Side-chain substitutions in a minibinder for craniofacial development protein 2-like

The target is craniofacial development protein 2-like from Homalodisca vitripennis.

Target sequence: MMKRRRINIMGISETKWKGSGSREVGQGYWIWWSGGENGRRNGVAVVMDKKMTSRVMEMDVVSERIIKATVRVEGKIMDIIQVYAPQTGCTDDEKREFEEDLERHVKEERTIIIGDFNTQVSKFR

Starting binder sequence: NEDEFEIEEDDEEEVVEGDGDEPVRLSIITIDPKGIKIRKFLDASNNLEVILAFFKKVLEEEDQ

Backbone model:
């Protein structure tokens, strides 16, 4: 059935959850999260259903603002990057660090950026 | 075009009933042979069990 091929992922922004980790959360669903030691600021997480987790080639917990999942979908390699971008009031250093981290991790031709600013899709070439 | 993935971005953000404190934002992505659909939700609960139940509910709706 066509519905068996559907795979699902959820990005979560500004979790304010403490620490970083991954675990199964029942029925084959998995969560990865990244947060600071205090859990008062920032924080991102990604949840995947069982079918999506079976296609993951790499999970990169980059920072409290970035998680990257590299997946194989329909024979193609794709990056899905969950972000929480710095707000206007953040320092220039914090903004620069985020931009550098993101730029360093955008490597696949097929990249989808989701999260706490408009979803951005890299053009596939 | 060399690739046939159609990407549908939802410009509208949907409001979810949250618990009022420390709400989170969600992006739910469904991928199937037709393409990639992205839905965004504001003001969701930051309680993991509630978030997971919401995720499953959205996925059940997409199955119809």
């Amino acid at each position: 059935m066509m519905k068996r091929r559907r795979i699902n992922i959820m990005g979560i922004s500004e979790t304010k959850w403490k620490g970083s980790g991954s675990r199964e959360v029942g029925q084959g669903y998995w969560i990865w999260w990244s947060g600071g030691e205090n859990g008062r600021r920032n924080g991102v997480a990604v949840v995947m259903d069982k079918k999506m987790t079976s296609r993951v080639m790499e999970m990169d917990v980059v920072s409290e603002r970035i998680i990257k999942a590299t997946v194989r979908v329909e024979g193609k390699i794709m990056d899905i990057i969950q972000v929480y971008a710095p707000q206007t009031g953040c320092t220039d250093d914090e903004k620069r660090e985020f931009e550098e981290d993101l730029e360093r991790h955008v490597k696949e031709e097929r990249t989808i950026i989701i999260g706490d600013f408009n979803t951005q899709v890299s053009k596939f070439r | 075009n060399e690739d046939e993935f159609e990407i549908e971005e939802d410009d509208e953000e949907e409001v979810v009933e949250g618990d009022g404190d420390e709400p989170v934002r969600l992006s739910i992505i469904t991928i199937d042979p037709k393409g990639i659909k992205i839905r965004k939700f504001l003001d969701a609960s930051n309680n993991l069990e509630v978030i997971l139940a919401f995720f499953k509910k959205v996925l059940e709706e997409e199955d119809q």

All structures and binding outcomes here are computed predictions, with no measured affinities behind them.

The first step changes Leu59 to Ile in the binder's helix and is predicted to improve binding. Leucine packs against target Asn8 and makes a backbone hydrogen bond to Arg6; isoleucine gives up that bond but touches both Asn8 and Tyr29. Binder Ser27, Thr30 and Asn46 also gain hydrogen bonds, so the benefit may come from a better fit across the interface. This variant becomes the current lead.

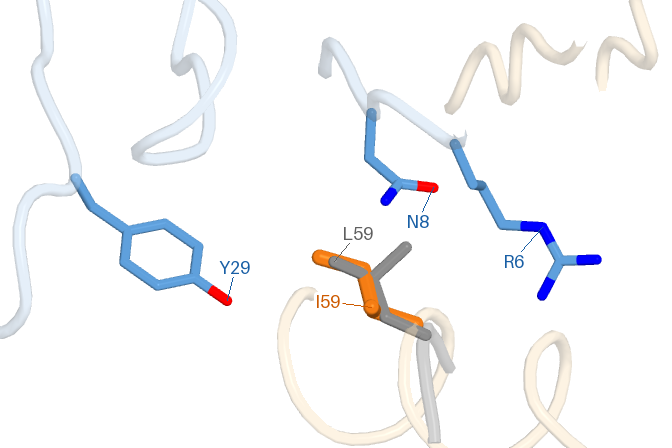
Leu59 to Ile near target Arg6, Asn8 and Tyr29, with the old side chain gray, the new one orange and target residues blue. The close-ups each come from a single predicted structure, whose polar contacts are dashed; some don't hold up in repeat predictions, and the text doesn't count them.

Asp43 to Met, in the binder's fourth strand, also scores above the current lead and is carried forward. Neither residue makes steady contact with the target, so the contacts do not explain the gain.

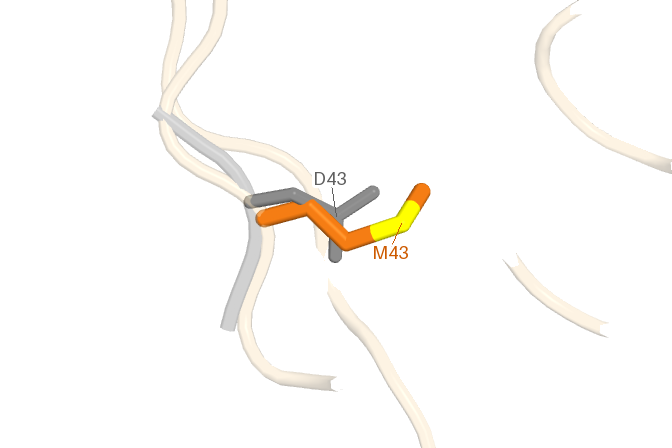
Asp43 to Met, with no target residue close enough to draw.

With Pro33 to Gly, in a binder loop, predicted binding is unchanged. Proline rests against target Arg5 and Glu74, whereas glycine only grazes Glu74. The ring's packing seems to contribute little, but the substitution is not adopted at this step.

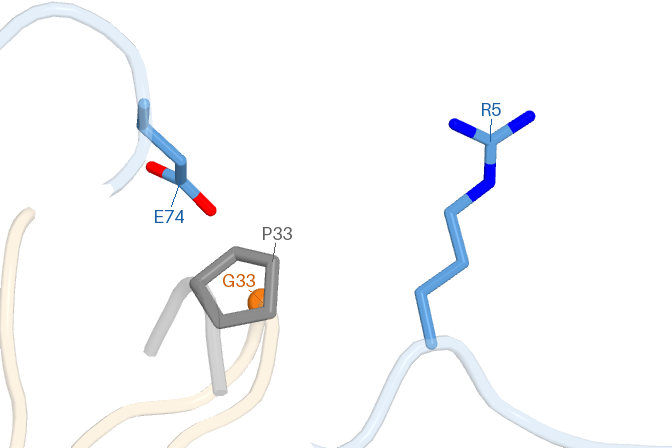
Pro33 to Gly near target Arg5 and Glu74.

Asp3 to Asn, Glu22 to Ser, Ile51 to Val and Leu52 to Ile are together predicted to be tolerated. Binder position 3 has no steady contact either way, and Ser22 replaces a salt bridge to target Lys16 with a hydrogen bond. In the helix, Val51 still meets target Met10 and Ile12, while Ile52 keeps Val47 but loses Val25. Staying hydrophobic may be what limits the cost. The current lead stands.

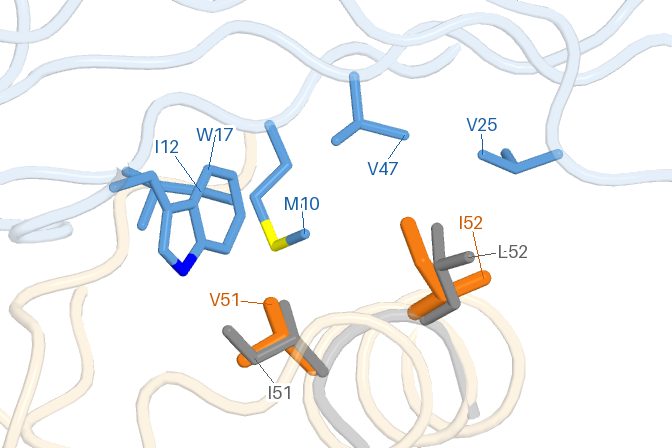
Ile51 to Val and Leu52 to Ile near target Met10, Ile12, Val25 and Val47.

The combination of Phe5 to Met, Leu26 to Phe, Ile29 to Glu and Phe55 to Asn scores far below the current lead and is dropped. No reliable bound arrangement emerges, so the new contacts are unknown. Originally, binder Phe5 lies against target Met78, Leu26 against Met10 and Ile12, Ile29 against Ile9 and Ile114, and Phe55 across Asn8, Ile9, Met10, Tyr29 and Val47. Putting charged and polar groups on this oily surface is a plausible cause, though no substitution is isolated.

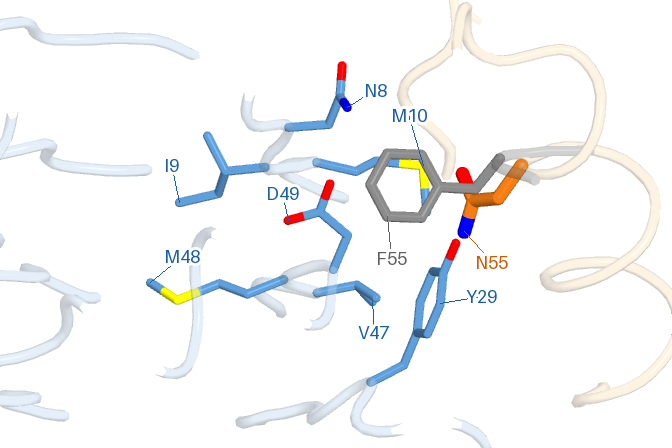
Phe55 to Asn, overlaid on the earlier pose, near target Asn8, Ile9, Met10, Tyr29 and Val47.

Glu22 to Asp, Pro23 to Thr, Pro33 to Gly and Leu42 to Lys are jointly predicted to be advantageous, and all enter the current lead. The shorter Asp22 preserves the salt bridge to target Lys16, position 23 still only brushes target Glu14, and position 42 has no steady contact. Gly33 again sheds proline's packing, while binder Lys34 gains contact with target Glu74 and binder Phe5 with target Val73. Gly33 alone was neutral, and no single substitution can be credited.

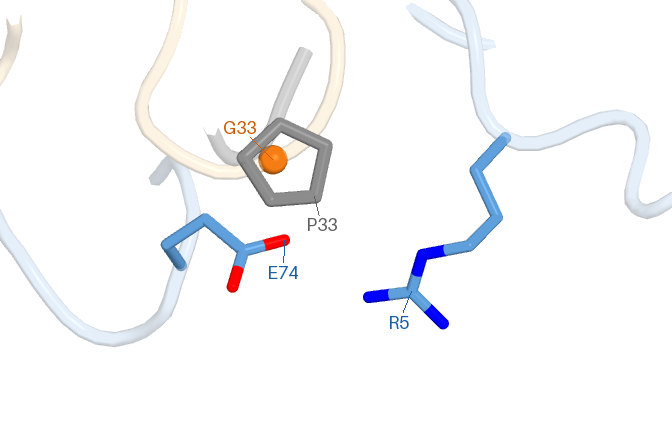
Pro33 to Gly, one of the combined substitutions, near target Arg5 and Glu74.

Val24 to Leu, in the binder's third strand, is expected to hurt binding and is set aside. Both side chains touch target Ile12, but nearby binder Asp22 loses its salt bridge to target Lys16, and binder Arg25 its packing against target Asp116. Leucine is longer and favors strands less than valine, so it may disturb this segment.

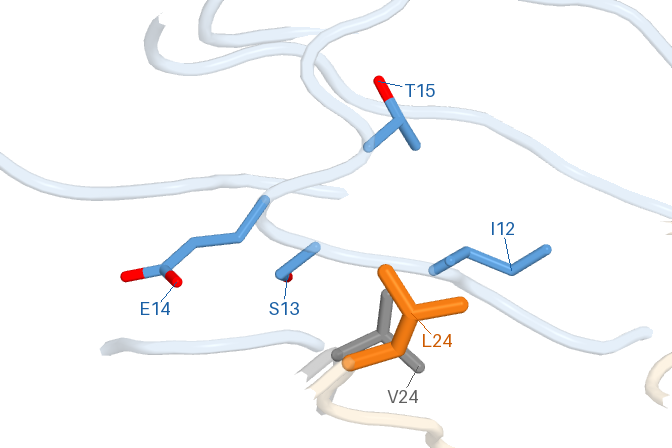
Val24 to Leu near target Ile12, Ser13, Glu14 and Thr15.

Asp63 to Leu, at the end of the binder's helix, scores level with the current lead and is not retained. The salt bridge to target Arg6 gives way to glancing contact with Lys3 and Arg6. Either that charge pair is worth little, or shifts elsewhere compensate, such as a new hydrogen bond from binder Glu9 to target Thr119.

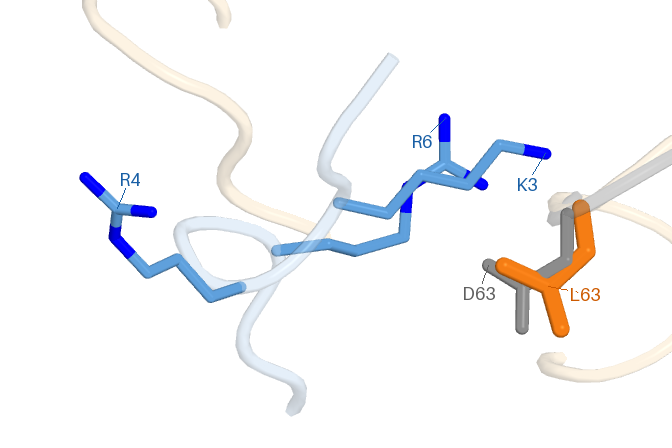
Asp63 to Leu near target Lys3, Arg4 and Arg6.

For Ile36 to Val, in the binder's fourth strand, predicted binding is reduced. Isoleucine spans target Met78 and Ile112, but valine, a carbon shorter, reaches only Ile112. Binder Phe5 also loses target Val73 and Glu74. The extra carbon probably helps fill this hydrophobic patch, and isoleucine stays.

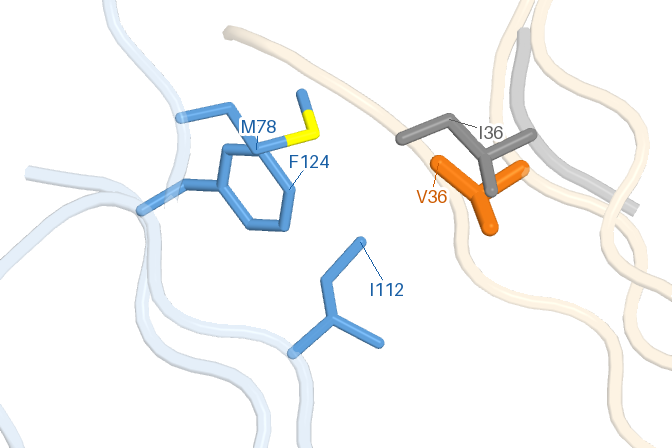
Ile36 to Val near target Met78, Ile112 and Phe124.

Gly35 to Lys, in the same strand, is predicted to be tolerated. Neither residue steadily touches the target. Binder Asp32 gains a salt bridge to target Arg5, while some packing against target Ile112 and Ile114 disappears, and these effects may cancel. Glycine remains.

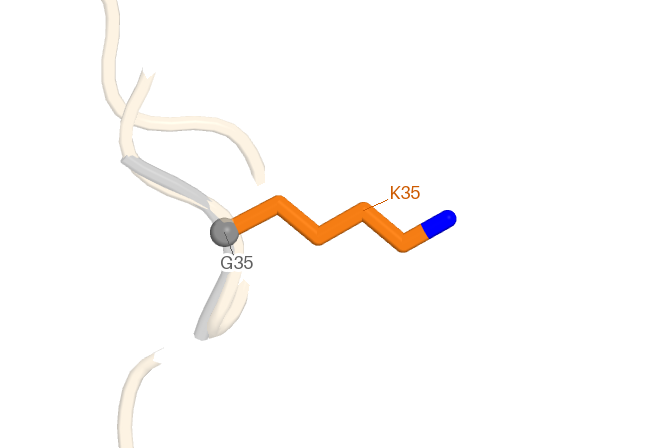
Gly35 to Lys, with no target residue close enough to draw.

Asp22 to Glu, Leu26 to Ile, Ser27 to Asn and Asp63 to Gln together score below the current lead and are discarded. Glu22 still pairs with target Lys16, but Gln63 cannot form the salt bridge to Arg6. In the third strand, Ile26 keeps target Met10 and loses Ile12, while Asn27 keeps the backbone pairing with Gly11 but lacks serine's hydrogen bond to the Gly115 backbone. Since Asp63 was replaceable earlier, the strand substitutions are the likelier cause.

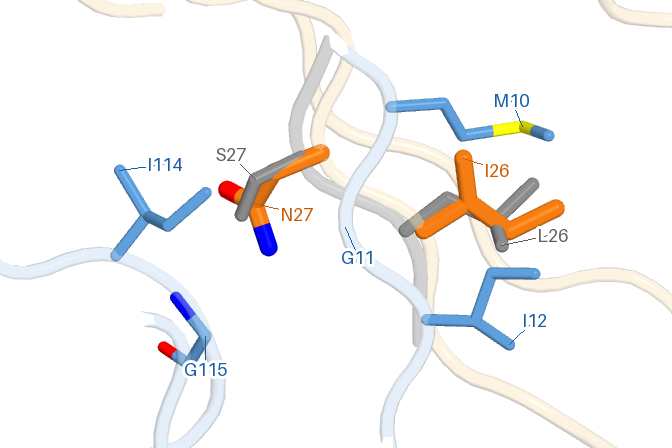
Ser27 to Asn and Leu26 to Ile near target Met10, Gly11, Ile12, Ile114 and Gly115.

Ile28 to His, Thr30 to Gly, Ile51 to Glu and Leu52 to Val are predicted to be severely damaging as a group, and are rejected. The complex cannot be modelled with confidence. In the current lead, Ile28 and Ile51 both cover target Met10, Thr30 hydrogen-bonds to target Asn8, and Leu52 meets target Val25 and Val47. Burying glutamate beside Met10 and Ile12 would be costly, and glycine could loosen the strand, but their separate effects are unknown.

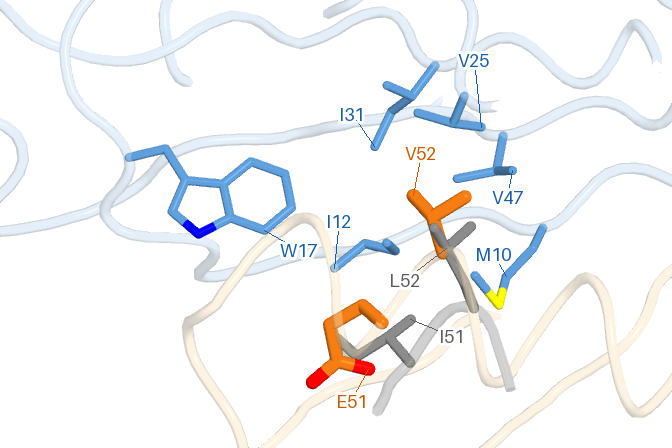
Leu52 to Val and Ile51 to Glu near target Met10, Ile12, Val25 and Val47.

Glu4 to Ile, Leu48 to Ile, Lys56 to Ile and Ile59 to Val are collectively predicted to impair binding, so the current lead holds. Binder position 4 loses its salt bridge to target Arg110, and neighboring Phe5 loses much of its packing. Ile48 still touches target Trp17 and Ile31, and Ile56 still touches Tyr29, but the shorter Val59 no longer reaches Tyr29. Any of these losses could contribute, as could crowding the helix with beta-branched side chains.

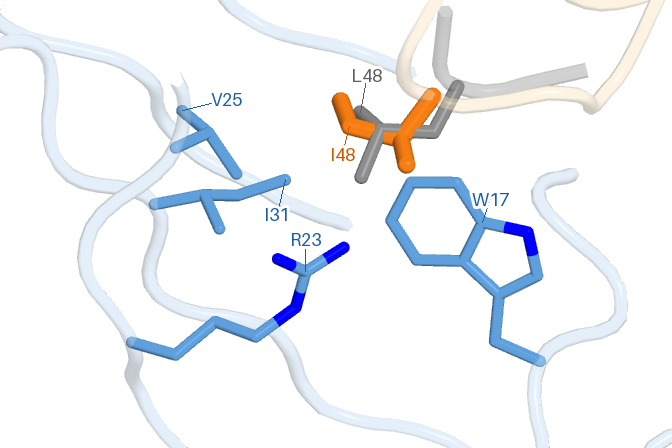
Leu48 to Ile near target Trp17, Arg23, Val25 and Ile31.

Phe55 to Tyr, in the binder's helix, is expected to hurt binding and is not kept. Tyrosine adds a hydrogen bond to the backbone of target Asn8 and retains most of the ring's contacts, but loses Ile9. The bond apparently does not repay the cost of fitting a hydroxyl into this largely nonpolar site.

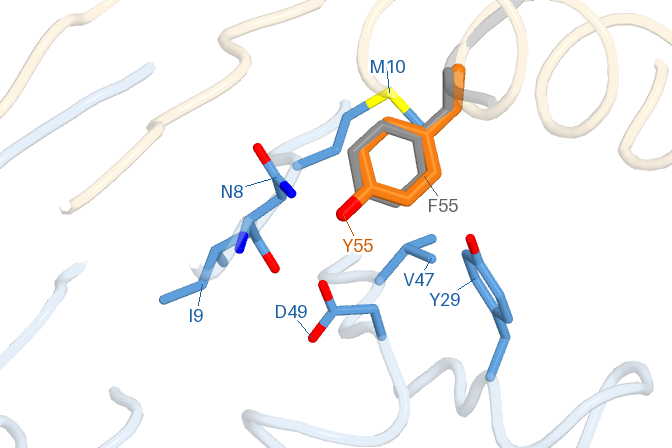
Phe55 to Tyr near target Asn8, Ile9, Met10, Tyr29 and Val47.

Thr23 to Pro, Ala44 to Leu, Ile59 to Leu and Asp63 to Glu score below the current lead as a set and are left behind. Binder positions 23 and 44 remain largely clear of the target. Glu63 fails to maintain the salt bridge to target Arg6, and binder Asp32 loses its own. Restoring Leu59 reverses an earlier gain, yet here it touches both target Asn8 and Tyr29, so reaching Tyr29 cannot fully explain isoleucine's advantage.

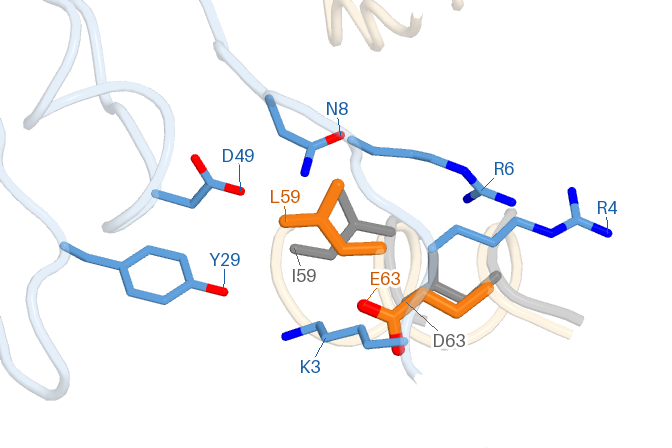
Ile59 to Leu and Asp63 to Glu near target Arg6, Asn8 and Tyr29.

Ile29 to Trp, in the third strand, is predicted to impair binding and is not adopted. Backbone pairing with target Ile9 survives, as does packing against Ile114, but the side chain trades Ile9 and Ile80 for Ile112. The broad indole seems to fit this cluster of isoleucines less well than a compact aliphatic group.

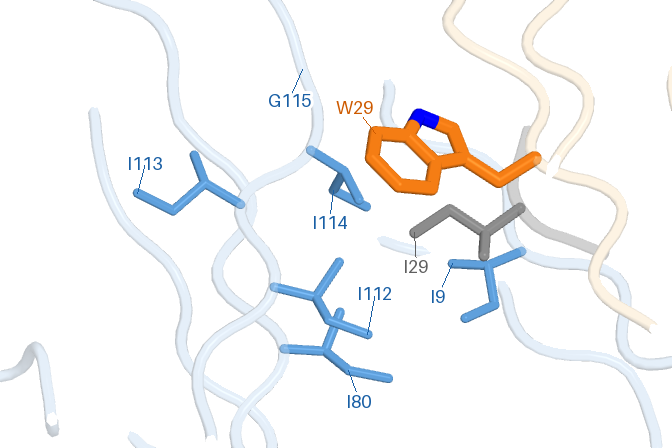
Ile29 to Trp near target Ile9, Ile80, Ile112 and Ile114.

Ile51 to Leu, in the helix, leaves predicted binding unchanged. Leucine keeps target Ile12 and lets go of Met10, which binder Leu26, Ile28 and Phe55 still cover. Together with the earlier valine variant, this suggests some freedom of aliphatic shape here. The current lead keeps isoleucine.

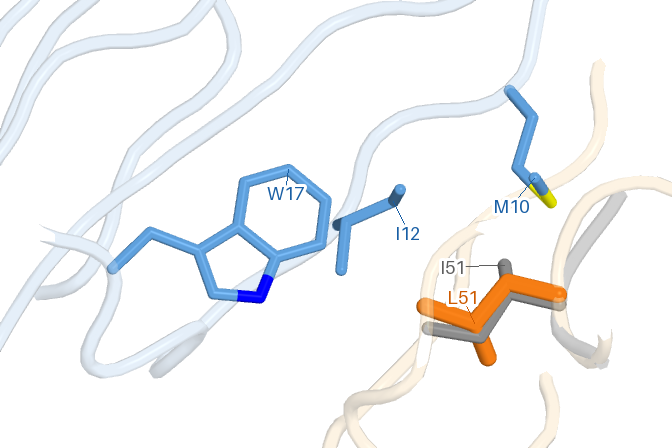
Ile51 to Leu near target Met10, Ile12 and Trp17.

The best design overall carries Glu22 to Asp, Pro23 to Thr, Pro33 to Gly, Leu42 to Lys, Asp43 to Met and Leu59 to Ile. Its predicted binding is far better than that of the starting design, and its interface is modelled with confidence.

Final binder sequence: NEDEFEIEEDDEEEVVEGDGDDTVRLSIITIDGKGIKIRKFKMASNNLEVILAFFKKVIEEEDQ

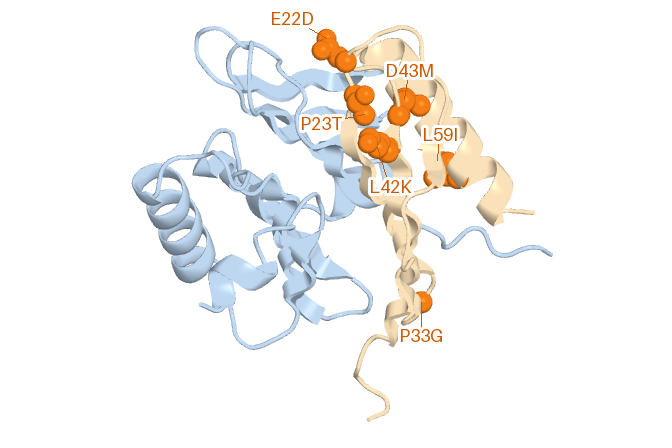
The whole final complex, with the target pale blue, the binder pale orange and side chains that differ from the start as orange spheres.

The predictions favor a binder strand whose residues 25, 27, 29 and 31 pair through the backbone with target Ser13, Gly11, Ile9 and Ile7, supported by close hydrophobic packing. In the binder, single substitutions favor valine at 24, isoleucine at 29, 36 and 59, and phenylalanine at 55, while 51 accepts isoleucine or leucine. Evidence from combined substitutions, which is less certain, supports keeping Phe5, Leu26, Ile28, Leu48 and Leu52 hydrophobic, Ser27 and Thr30 as small hydrogen-bonding residues, and Glu4 opposite target Arg110. Binder positions 33, 35 and 63 appear more permissive. The predictions disfavor charged or polar groups on the target's hydrophobic surface, added bulk at binder positions 24 and 29, and a shorter side chain at 36.